The target is a helix-turn-helix type 11 domain-containing protein from Haloarculaceae.

Target sequence: MARRVSVTDDEILEQFEMVDAPVRTAPEMAQELPIGQDGLRRRLKELEGEGRVVSRQVGARSVVWWKASIEASAAPES

Starting nanobody, numbered sequentially along the chain: QVQLQESGGGLVQAGGSLRLSCAASGSISRINIMGWYRQAPGKEREFVATITRGGTANYADSVKGRFTISRDNAKNTVYLQMNSLKPEDTAVYYCAVWAVLSDDDEDAEVYWGQGTQVTVSS

Folding the sequences together gives this model.
């Protein structure tokens, strides 16, 4: 019988450590992870709220993501 | 639901080659990851290889350089080319897929095949 598995935060964050592609879009990451594209967007927004990733809108429907730097994740002055 | 049909197992002498196939069918929106696991008698099921929809392959150390995983997204089929086979590769090989039924899902369902026997004699 099928069972449900959830992708972990670490598995999501590892996508940004792949060679030559530290900046990602949700659609391309969803091809590498067992998660729906819109589900992944929600997980990425949660990680952003925790200071672990950063996003930037680069088009009407295009958002790019990258890992927050150590300086960005250490309570920086806003 | 998803049904998996494995094929390609059999008996082969050490140093030989086999190619396994696994075709997925049924109510499938998207299969994000496909792969192979194996289980020898009296041992736990162990990871062999996976390949993502984007083409990223991962292998167990024991098979690197000898096995190659590939997939055909149009056919929802995964392949395992097994070269330079050793008696230690003897096991039942199971196909596994991680399927996402909706873009809104935050998790996937895992489906397993029935297994195909690979026996490598010395």
């Amino acid at each position: 019988m099928a069972r449900r598995v959830s992708v972990t935060d670490d598995e999501i964050l590892e996508q940004f450590e792949m060679v030559d592609a530290p900046v990602r879009t949700a659609p391309e990451m969803a091809q590498e992870l067992p998660i729906g594209q819109d589900g992944l967007r929600r997980r990425l927004k949660e990680l952003e709220g925790e200071g672990r990733v950063v996003s930037r809108q680069v088009g009407a429907r295009s958002v790019v993501w990258w890992k927050a730097s150590i300086e960005a994740s250490a309570a920086p002055e806003s | 639901q998803v049904q998996l049909q494995e094929s390609g197992g059999g008996l082969v002498q050490a140093g030989g080659s086999l190619r396994l196939s696994c075709a997925a069918s049924g109510s499938i929106s998207r299969i994000n990851i496909m792969g192979w696991y194996r289980q020898a008698p009296g041992k736990e099921r162990e990871f062999v290889a996976t390949i993502t929809r984007g083409g990223t392959a991962n292998y167990a150390d024991s098979v690197k350089g000898r096995f190659t995983i590939s997939r055909d997204n149009a056919k929802n089929t995964v392949y395992l080319q097994m070269n330079s086979l050793k008696p230690e590769d003897t096991a039942v090989y199971y196909c596994a897929v991680w399927a996402v039924l909706s873009d809104d899902d935050e998790d996937a369902e895992v489906y397993w095949g029935q297994g195909t026997q690979v026996t490598v004699s010395s």

All structures here are modelled, and every effect on binding is a prediction rather than a measurement.

The first candidate, Ser102→Thr + Asp103→His, seems to hurt predicted binding. In the starting nanobody's CDR3, Ser102 only grazes target Gly36, while Asp103 makes backbone hydrogen bonds with target Gln37, Asp38 and Gly39. Histidine would remove the like-charge pairing with Asp38, but the candidate has no reliable pose, so we cannot tell which replacement is at fault. The starting sequence remains the working design.

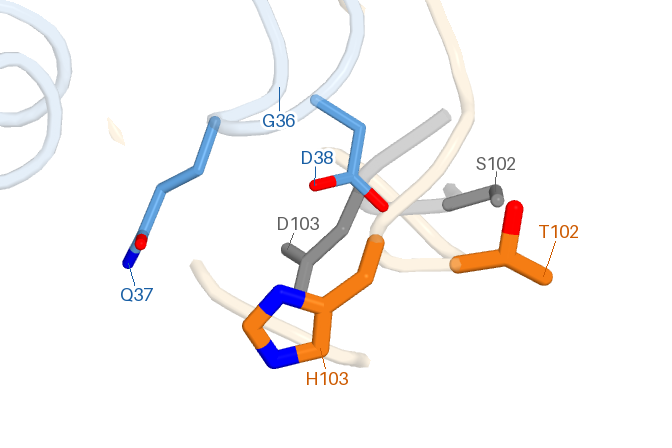
Ser102→Thr + Asp103→His beside target Gly36, Gln37 and Asp38, with old side chains gray, new ones orange and target residues blue. These views use one predicted model apiece and draw its polar contacts as dashes; the text counts only contacts that most of the models share.

For Arg53→Leu + Ala108→Gln, the predicted call is much reduced binding. Arg53 in CDR2 lies against target Gln31 and bonds to it backbone to backbone. Ala108 in CDR3 pairs with the backbone of target Val5 and rests on Pro34. Glutamine may be too large for that space, though no dependable pose emerges to show it. Neither replacement is kept.

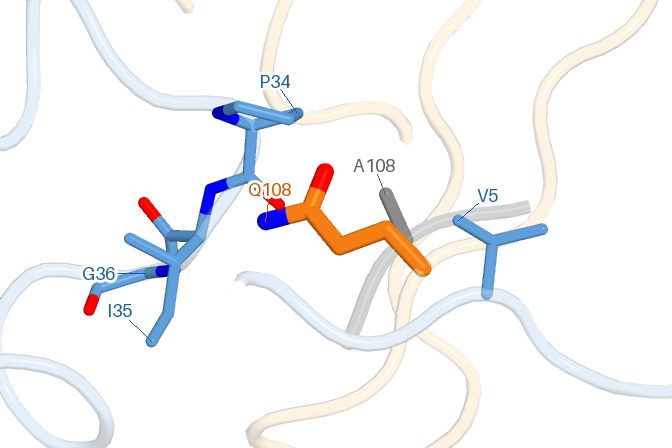
Ala108→Gln near target Val5, Pro34, Ile35 and Gly36.

The Thr52→Gly candidate is modelled as a stronger binder than the working design. Thr52 in CDR2 contacts and hydrogen-bonds to target Glu32, whereas glycine hardly reaches it. The neighbours make up for this: binder Ile33 gains packing against target Glu32 and Leu33, and binder Gly54 trades its backbone bond with Gln31 for one to Glu32. Binder Asn32 loses its packing on Pro34. Removing the side chain probably lets CDR1 and CDR2 settle around the target's helix end. Gly52 is carried forward.

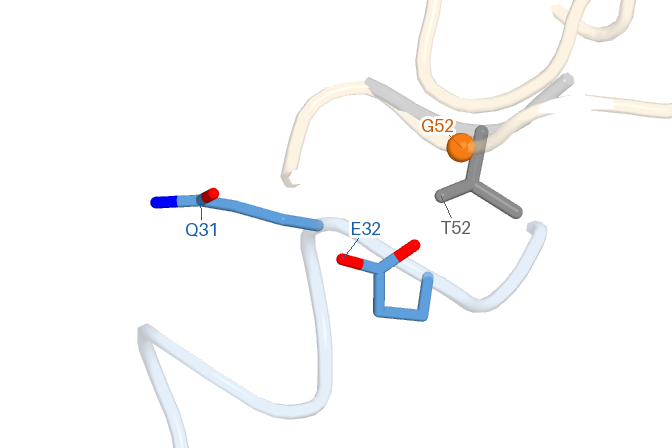
Thr52→Gly beside target Gln31 and Glu32.

Following Asp107→Asn + Ala108→Leu, predicted affinity decreases sharply. Asp107 forms a salt bridge with target Arg4 and touches Ser6. Asparagine gives up that charge, and leucine adds bulk where Ala108 meets Val5 and Pro34. The candidate cannot be placed with confidence and is dropped. Both candidates that enlarge residue 108 fare badly, which suggests a tight fit, although each carries a second replacement.

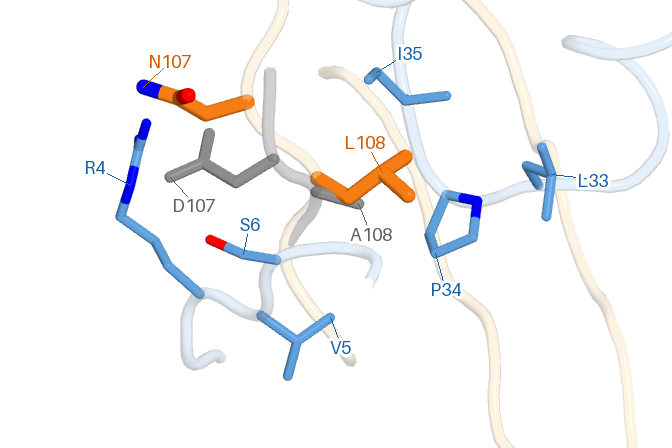
Asp107→Asn + Ala108→Leu overlaid on the earlier design's pose, with target Arg4, Val5, Ser6, Leu33, Pro34 and Ile35.

Asp107→Gln + Val110→Asn is flagged as raising predicted affinity. Gln107 surrenders the Arg4 salt bridge but lies along target Arg4, Val5 and Ser6 and hydrogen-bonds to Ser6. A longer, neutral side chain seems to suit this stretch. Asn110 keeps valine's backbone bond with Arg3 and its contact with Val5. Elsewhere, binder Asp103 gains a hydrogen bond to Gln37 and Val100 loses touch with Pro34. Both replacements join the working design.

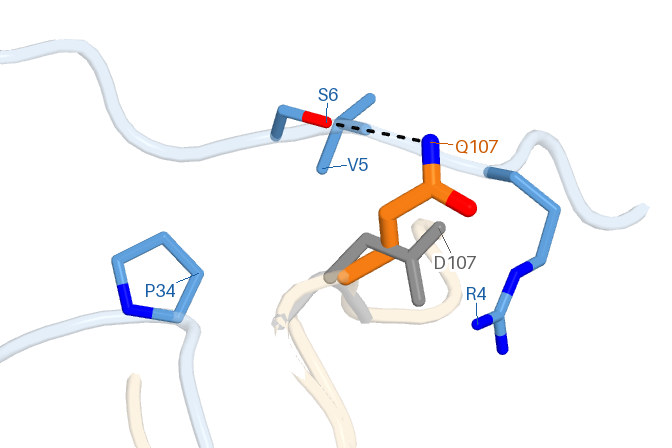
Asp107→Gln beside target Arg4, Val5, Ser6 and Pro34.

Gly52→Thr + Gln107→Asp seems to hurt modelled binding badly. Thr52 regains its bond to target Glu32, but binder Ile33 loses its packing on Glu32 and Leu33, and Gly54 switches back to Gln31. Asp107 recovers the Arg4 salt bridge and still bonds to Ser6, but lacks glutamine's broad packing. Of the accepted replacements only Asn110 is left, and it evidently cannot sustain the gains alone. The working design is unchanged.

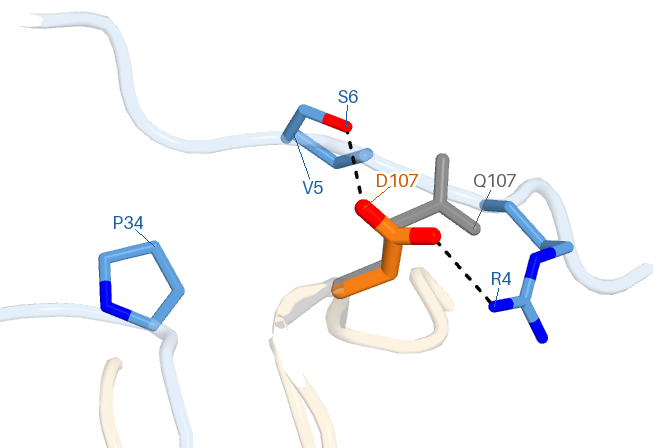
Gln107→Asp beside target Arg4, Val5, Ser6 and Pro34.

The prediction for Leu101→Arg + Glu109→Thr is enhanced binding. Leu101 in CDR3 has no lasting contact with the target, while Arg101 lies against target Arg4. The charges are alike, but arginines can stack their flat ends, especially with acids nearby. Thr109 keeps glutamate's contact with Ala2 and replaces its Arg4 salt bridge with a hydrogen bond. Binder Asp105 now supplies a salt bridge to Arg4, so the benefit may come from this whole rearrangement. Both replacements are kept.

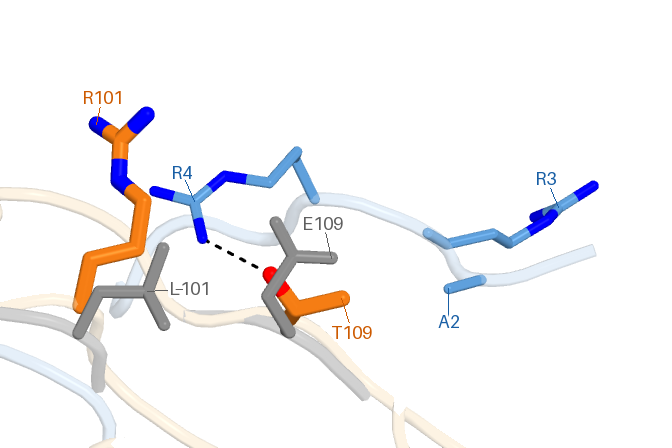
Leu101→Arg + Glu109→Thr near target Ala2, Arg3 and Arg4.

Built from this working design, the Gln107→Asp candidate is the weaker binder in the model. Aspartate again bridges to target Arg4 and bonds to Ser6, but glutamine's packing along Arg4 to Ser6 disappears, as does binder Arg101's packing on Arg4. This single replacement isolates position 107, where covering the surface appears to be worth more than another salt bridge. Gln107 stays.

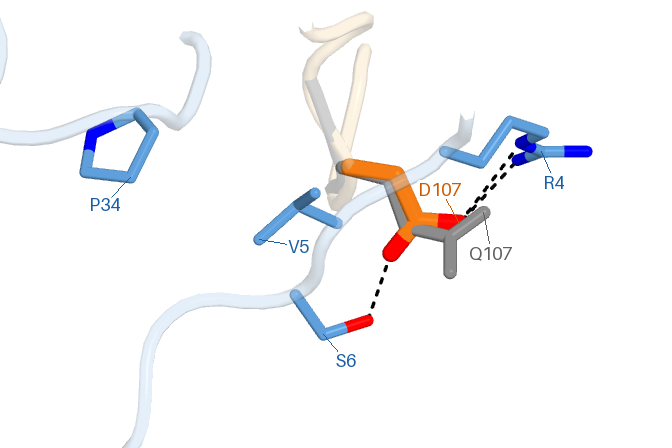
Gln107→Asp with target Arg4, Val5, Ser6 and Pro34.

With Gly54→Ser + Asp103→Gln, computed affinity falls steeply. Ser54 still hydrogen-bonds to target Glu32, though no longer through its backbone, and nearby binder Thr56 loses its bonds and packing with Glu32. Gln103 preserves the backbone bonds to Gln37, Asp38 and Gly39 and removes the like-charge pairing, but loses a further hydrogen bond to Gln37. Either the disturbed CDR2 or that lost bond could explain the fall. The candidate is set aside.

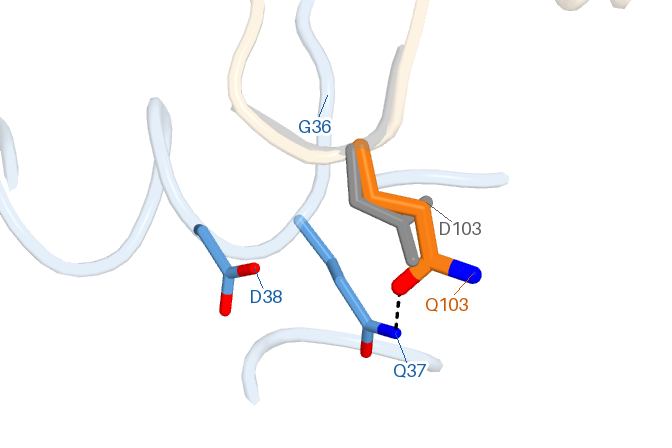
Asp103→Gln beside target Gly36, Gln37 and Asp38.

Asp105→Tyr is flagged for a large drop in predicted affinity. Asp105 does two jobs, bridging to target Arg4 and bonding backbone to backbone with Gly36. Tyrosine yields no trustworthy pose. Since it is the only replacement, the loss belongs to this position, probably through the missing charge, the bulky ring or both. Asp105 is retained.

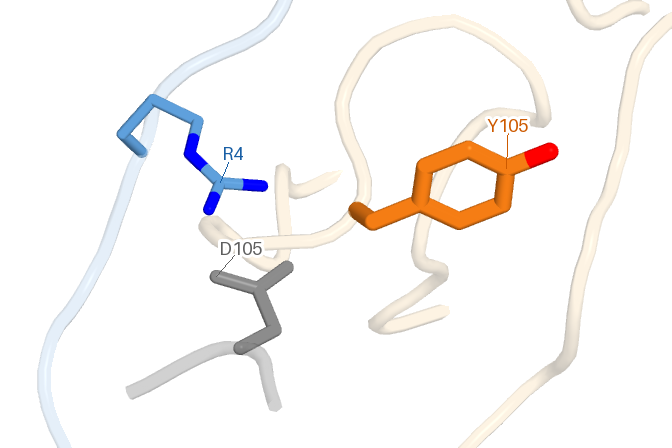
Asp105→Tyr overlaid on the earlier design's pose, with target Arg4.

Gly52→Ser + Gln107→Asp seems to hurt predicted binding severely. Like threonine, Ser52 contacts and bonds to target Glu32, and again binder Ile33 loses Glu32 and Leu33 while Gly54 loses its Glu32 bond. Asp107 bridges to Arg4 and touches Ser6 without bonding to it. The setback exceeds that of Gln107→Asp alone, suggesting that even a small side chain at 52 is costly. Neither replacement is adopted.

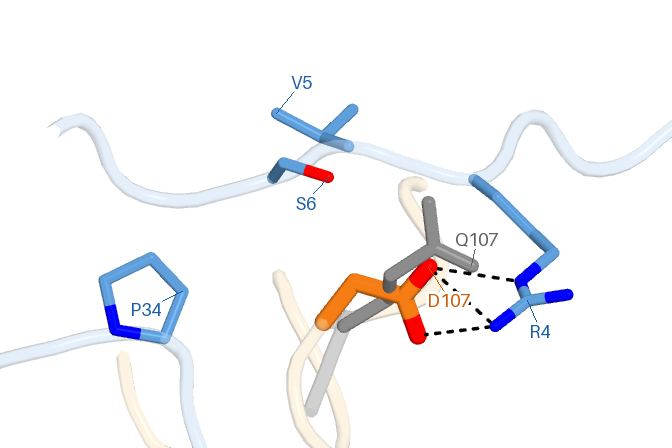
Gln107→Asp near target Arg4, Val5, Ser6 and Pro34.

For Thr109→Tyr + Asn110→Val, the predicted call is reduced binding. Tyr109 lies against target Ala2 and Arg4 but lacks threonine's hydrogen bond to Arg4, and binder Arg101 loses contact with that arginine. The ring may be taking its space. Val110 keeps the Arg3 backbone bond and restores a Val5 contact that Asn110 no longer makes, while binder Thr56 loses a backbone bond to Glu32. The working design keeps Thr109 and Asn110.

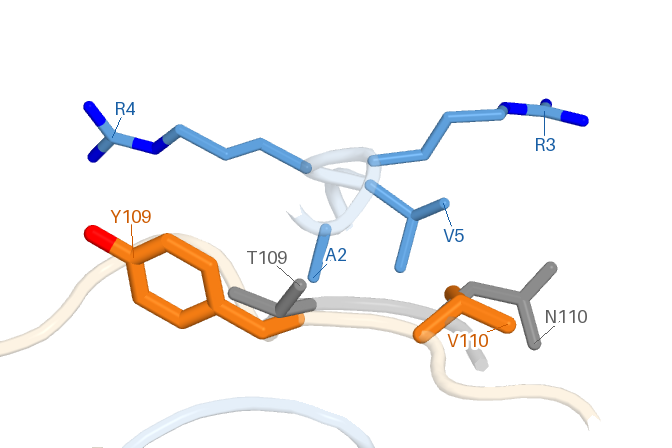
Thr109→Tyr + Asn110→Val beside target Ala2, Arg3, Arg4 and Val5.

The Ser29→Tyr + Glu106→Asp candidate comes out as the stronger predicted binder. Residue 29 in CDR1 makes no persistent target contact in either form. In CDR3, Asp106 keeps the salt bridge to target Arg42 but loses glutamate's packing on Gly39 and Arg42. Binder Asp103 also loses its Gly39 bond, and Asp104 comes near the like-charged Asp38. These contacts do not explain the improvement, and neither replacement can be credited alone. Both are carried forward.

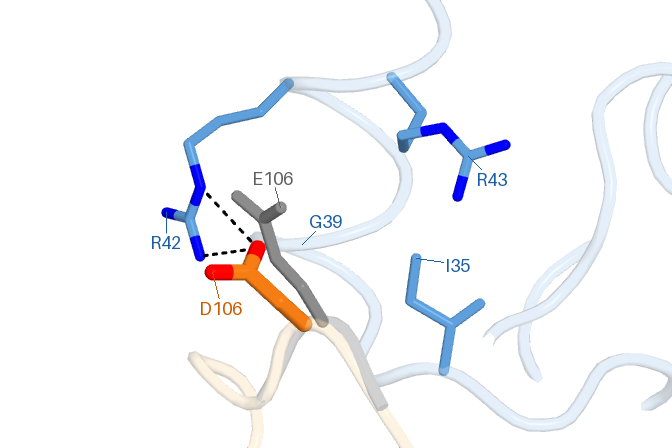
Glu106→Asp near target Ile35, Gly39, Arg42 and Arg43.

After Ile33→Phe + Asp105→Ser, expected affinity decreases greatly. Binder Ile33 fits against target Glu32, Leu33 and Pro34, where a phenyl ring may be too large. Ser105 cannot form the salt bridge to Arg4. No reliable pose is available to separate these effects, but both candidates that remove Asp105 suffer heavily. This one is discarded too.

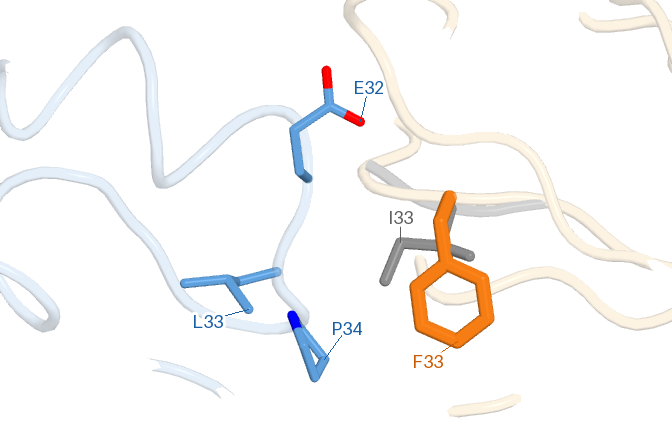
Ile33→Phe overlaid on the earlier design's pose, with target Glu32, Leu33 and Pro34.

Gly52→Leu + Thr56→Lys is flagged as strongly lowering predicted affinity. Lysine might seem a natural partner for target Glu32, yet Lys56 makes no stable contact, and threonine's hydrogen bond and packing are lost. Leu52 touches Glu32, while binder Ile33 and Gly54 lose their contacts with it and Arg53 loses its backbone bond to Gln31. This resembles the disruption seen with other side chains at 52. The working design stands.

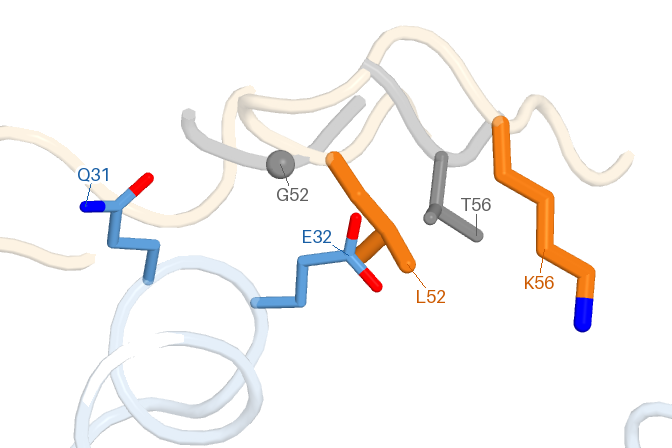
Gly52→Leu + Thr56→Lys beside target Gln31 and Glu32.

Gly55→Leu + Asp106→Thr seems to hurt modelled binding. Residue 55 in CDR2 only brushes target Glu32, whether glycine or leucine. Thr106 loses the Arg42 salt bridge and scarcely reaches Ile35, Gly39 or Arg42. The loop's contacts also shift, with binder Asp105 taking over from Asp103 in bonding to the backbone of Gln37 and Asp38. The lost charge is a plausible cause, though leucine may contribute. Neither replacement is kept.

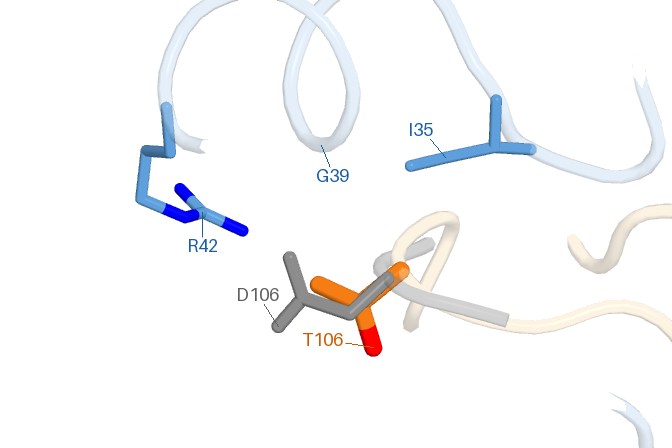
Asp106→Thr near target Ile35, Gly39 and Arg42.

The best design overall carries Ser29→Tyr + Thr52→Gly + Leu101→Arg + Glu106→Asp + Asp107→Gln + Glu109→Thr + Val110→Asn. It is predicted to bind far better than the starting nanobody, with a confidently modelled interface.

Final sequence: QVQLQESGGGLVQAGGSLRLSCAASGSIYRINIMGWYRQAPGKEREFVATIGRGGTANYADSVKGRFTISRDNAKNTVYLQMNSLKPEDTAVYYCAVWAVRSDDDDQATNYWGQGTQVTVSS

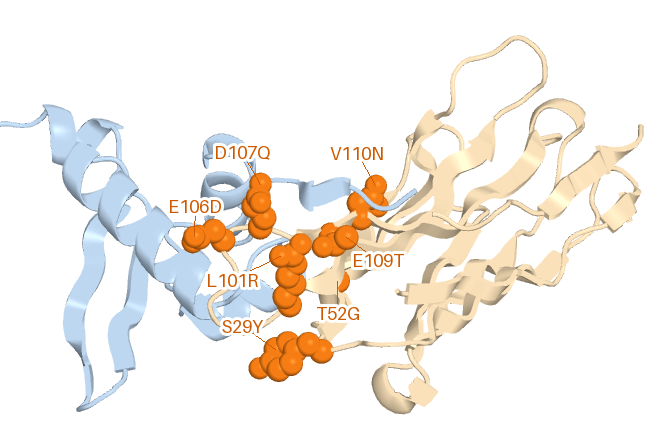
The whole final complex, with the target pale blue, the binder pale orange and side chains that differ from the start as orange spheres.

The predictions favor a binder that grips three parts of this target. Along target Ala2 to Ser6, CDR3 pairs with the backbone through Ala108 and Asn110. The favored side chains are a small one at 108, glutamine at 107, and a set surrounding target Arg4: an acid at 105, a small hydrogen-bonding residue at 109 and Arg101 alongside. At the target helix beginning with Gln37, binder Asp103 holds the backbone, while acids at 104 and 106 pair with Arg42. Around target Ala30 to Pro34, glycine at 52 appears to leave room for binder Ile33 to pack and for Gly54 and Thr56 to bond to Glu32, supported by Asn32, Arg53 and Trp98.

The clearest things to avoid are a side chain at 52, aspartate in place of Gln107, and loss of Asp105. Paired replacements also caution against bulk at 33, 108 or 109, replacing Gly54, Thr56 or Asp103, and removing the charge at 106. An added hydrogen bond or salt bridge is not favored when it costs the neighbouring residues their fit.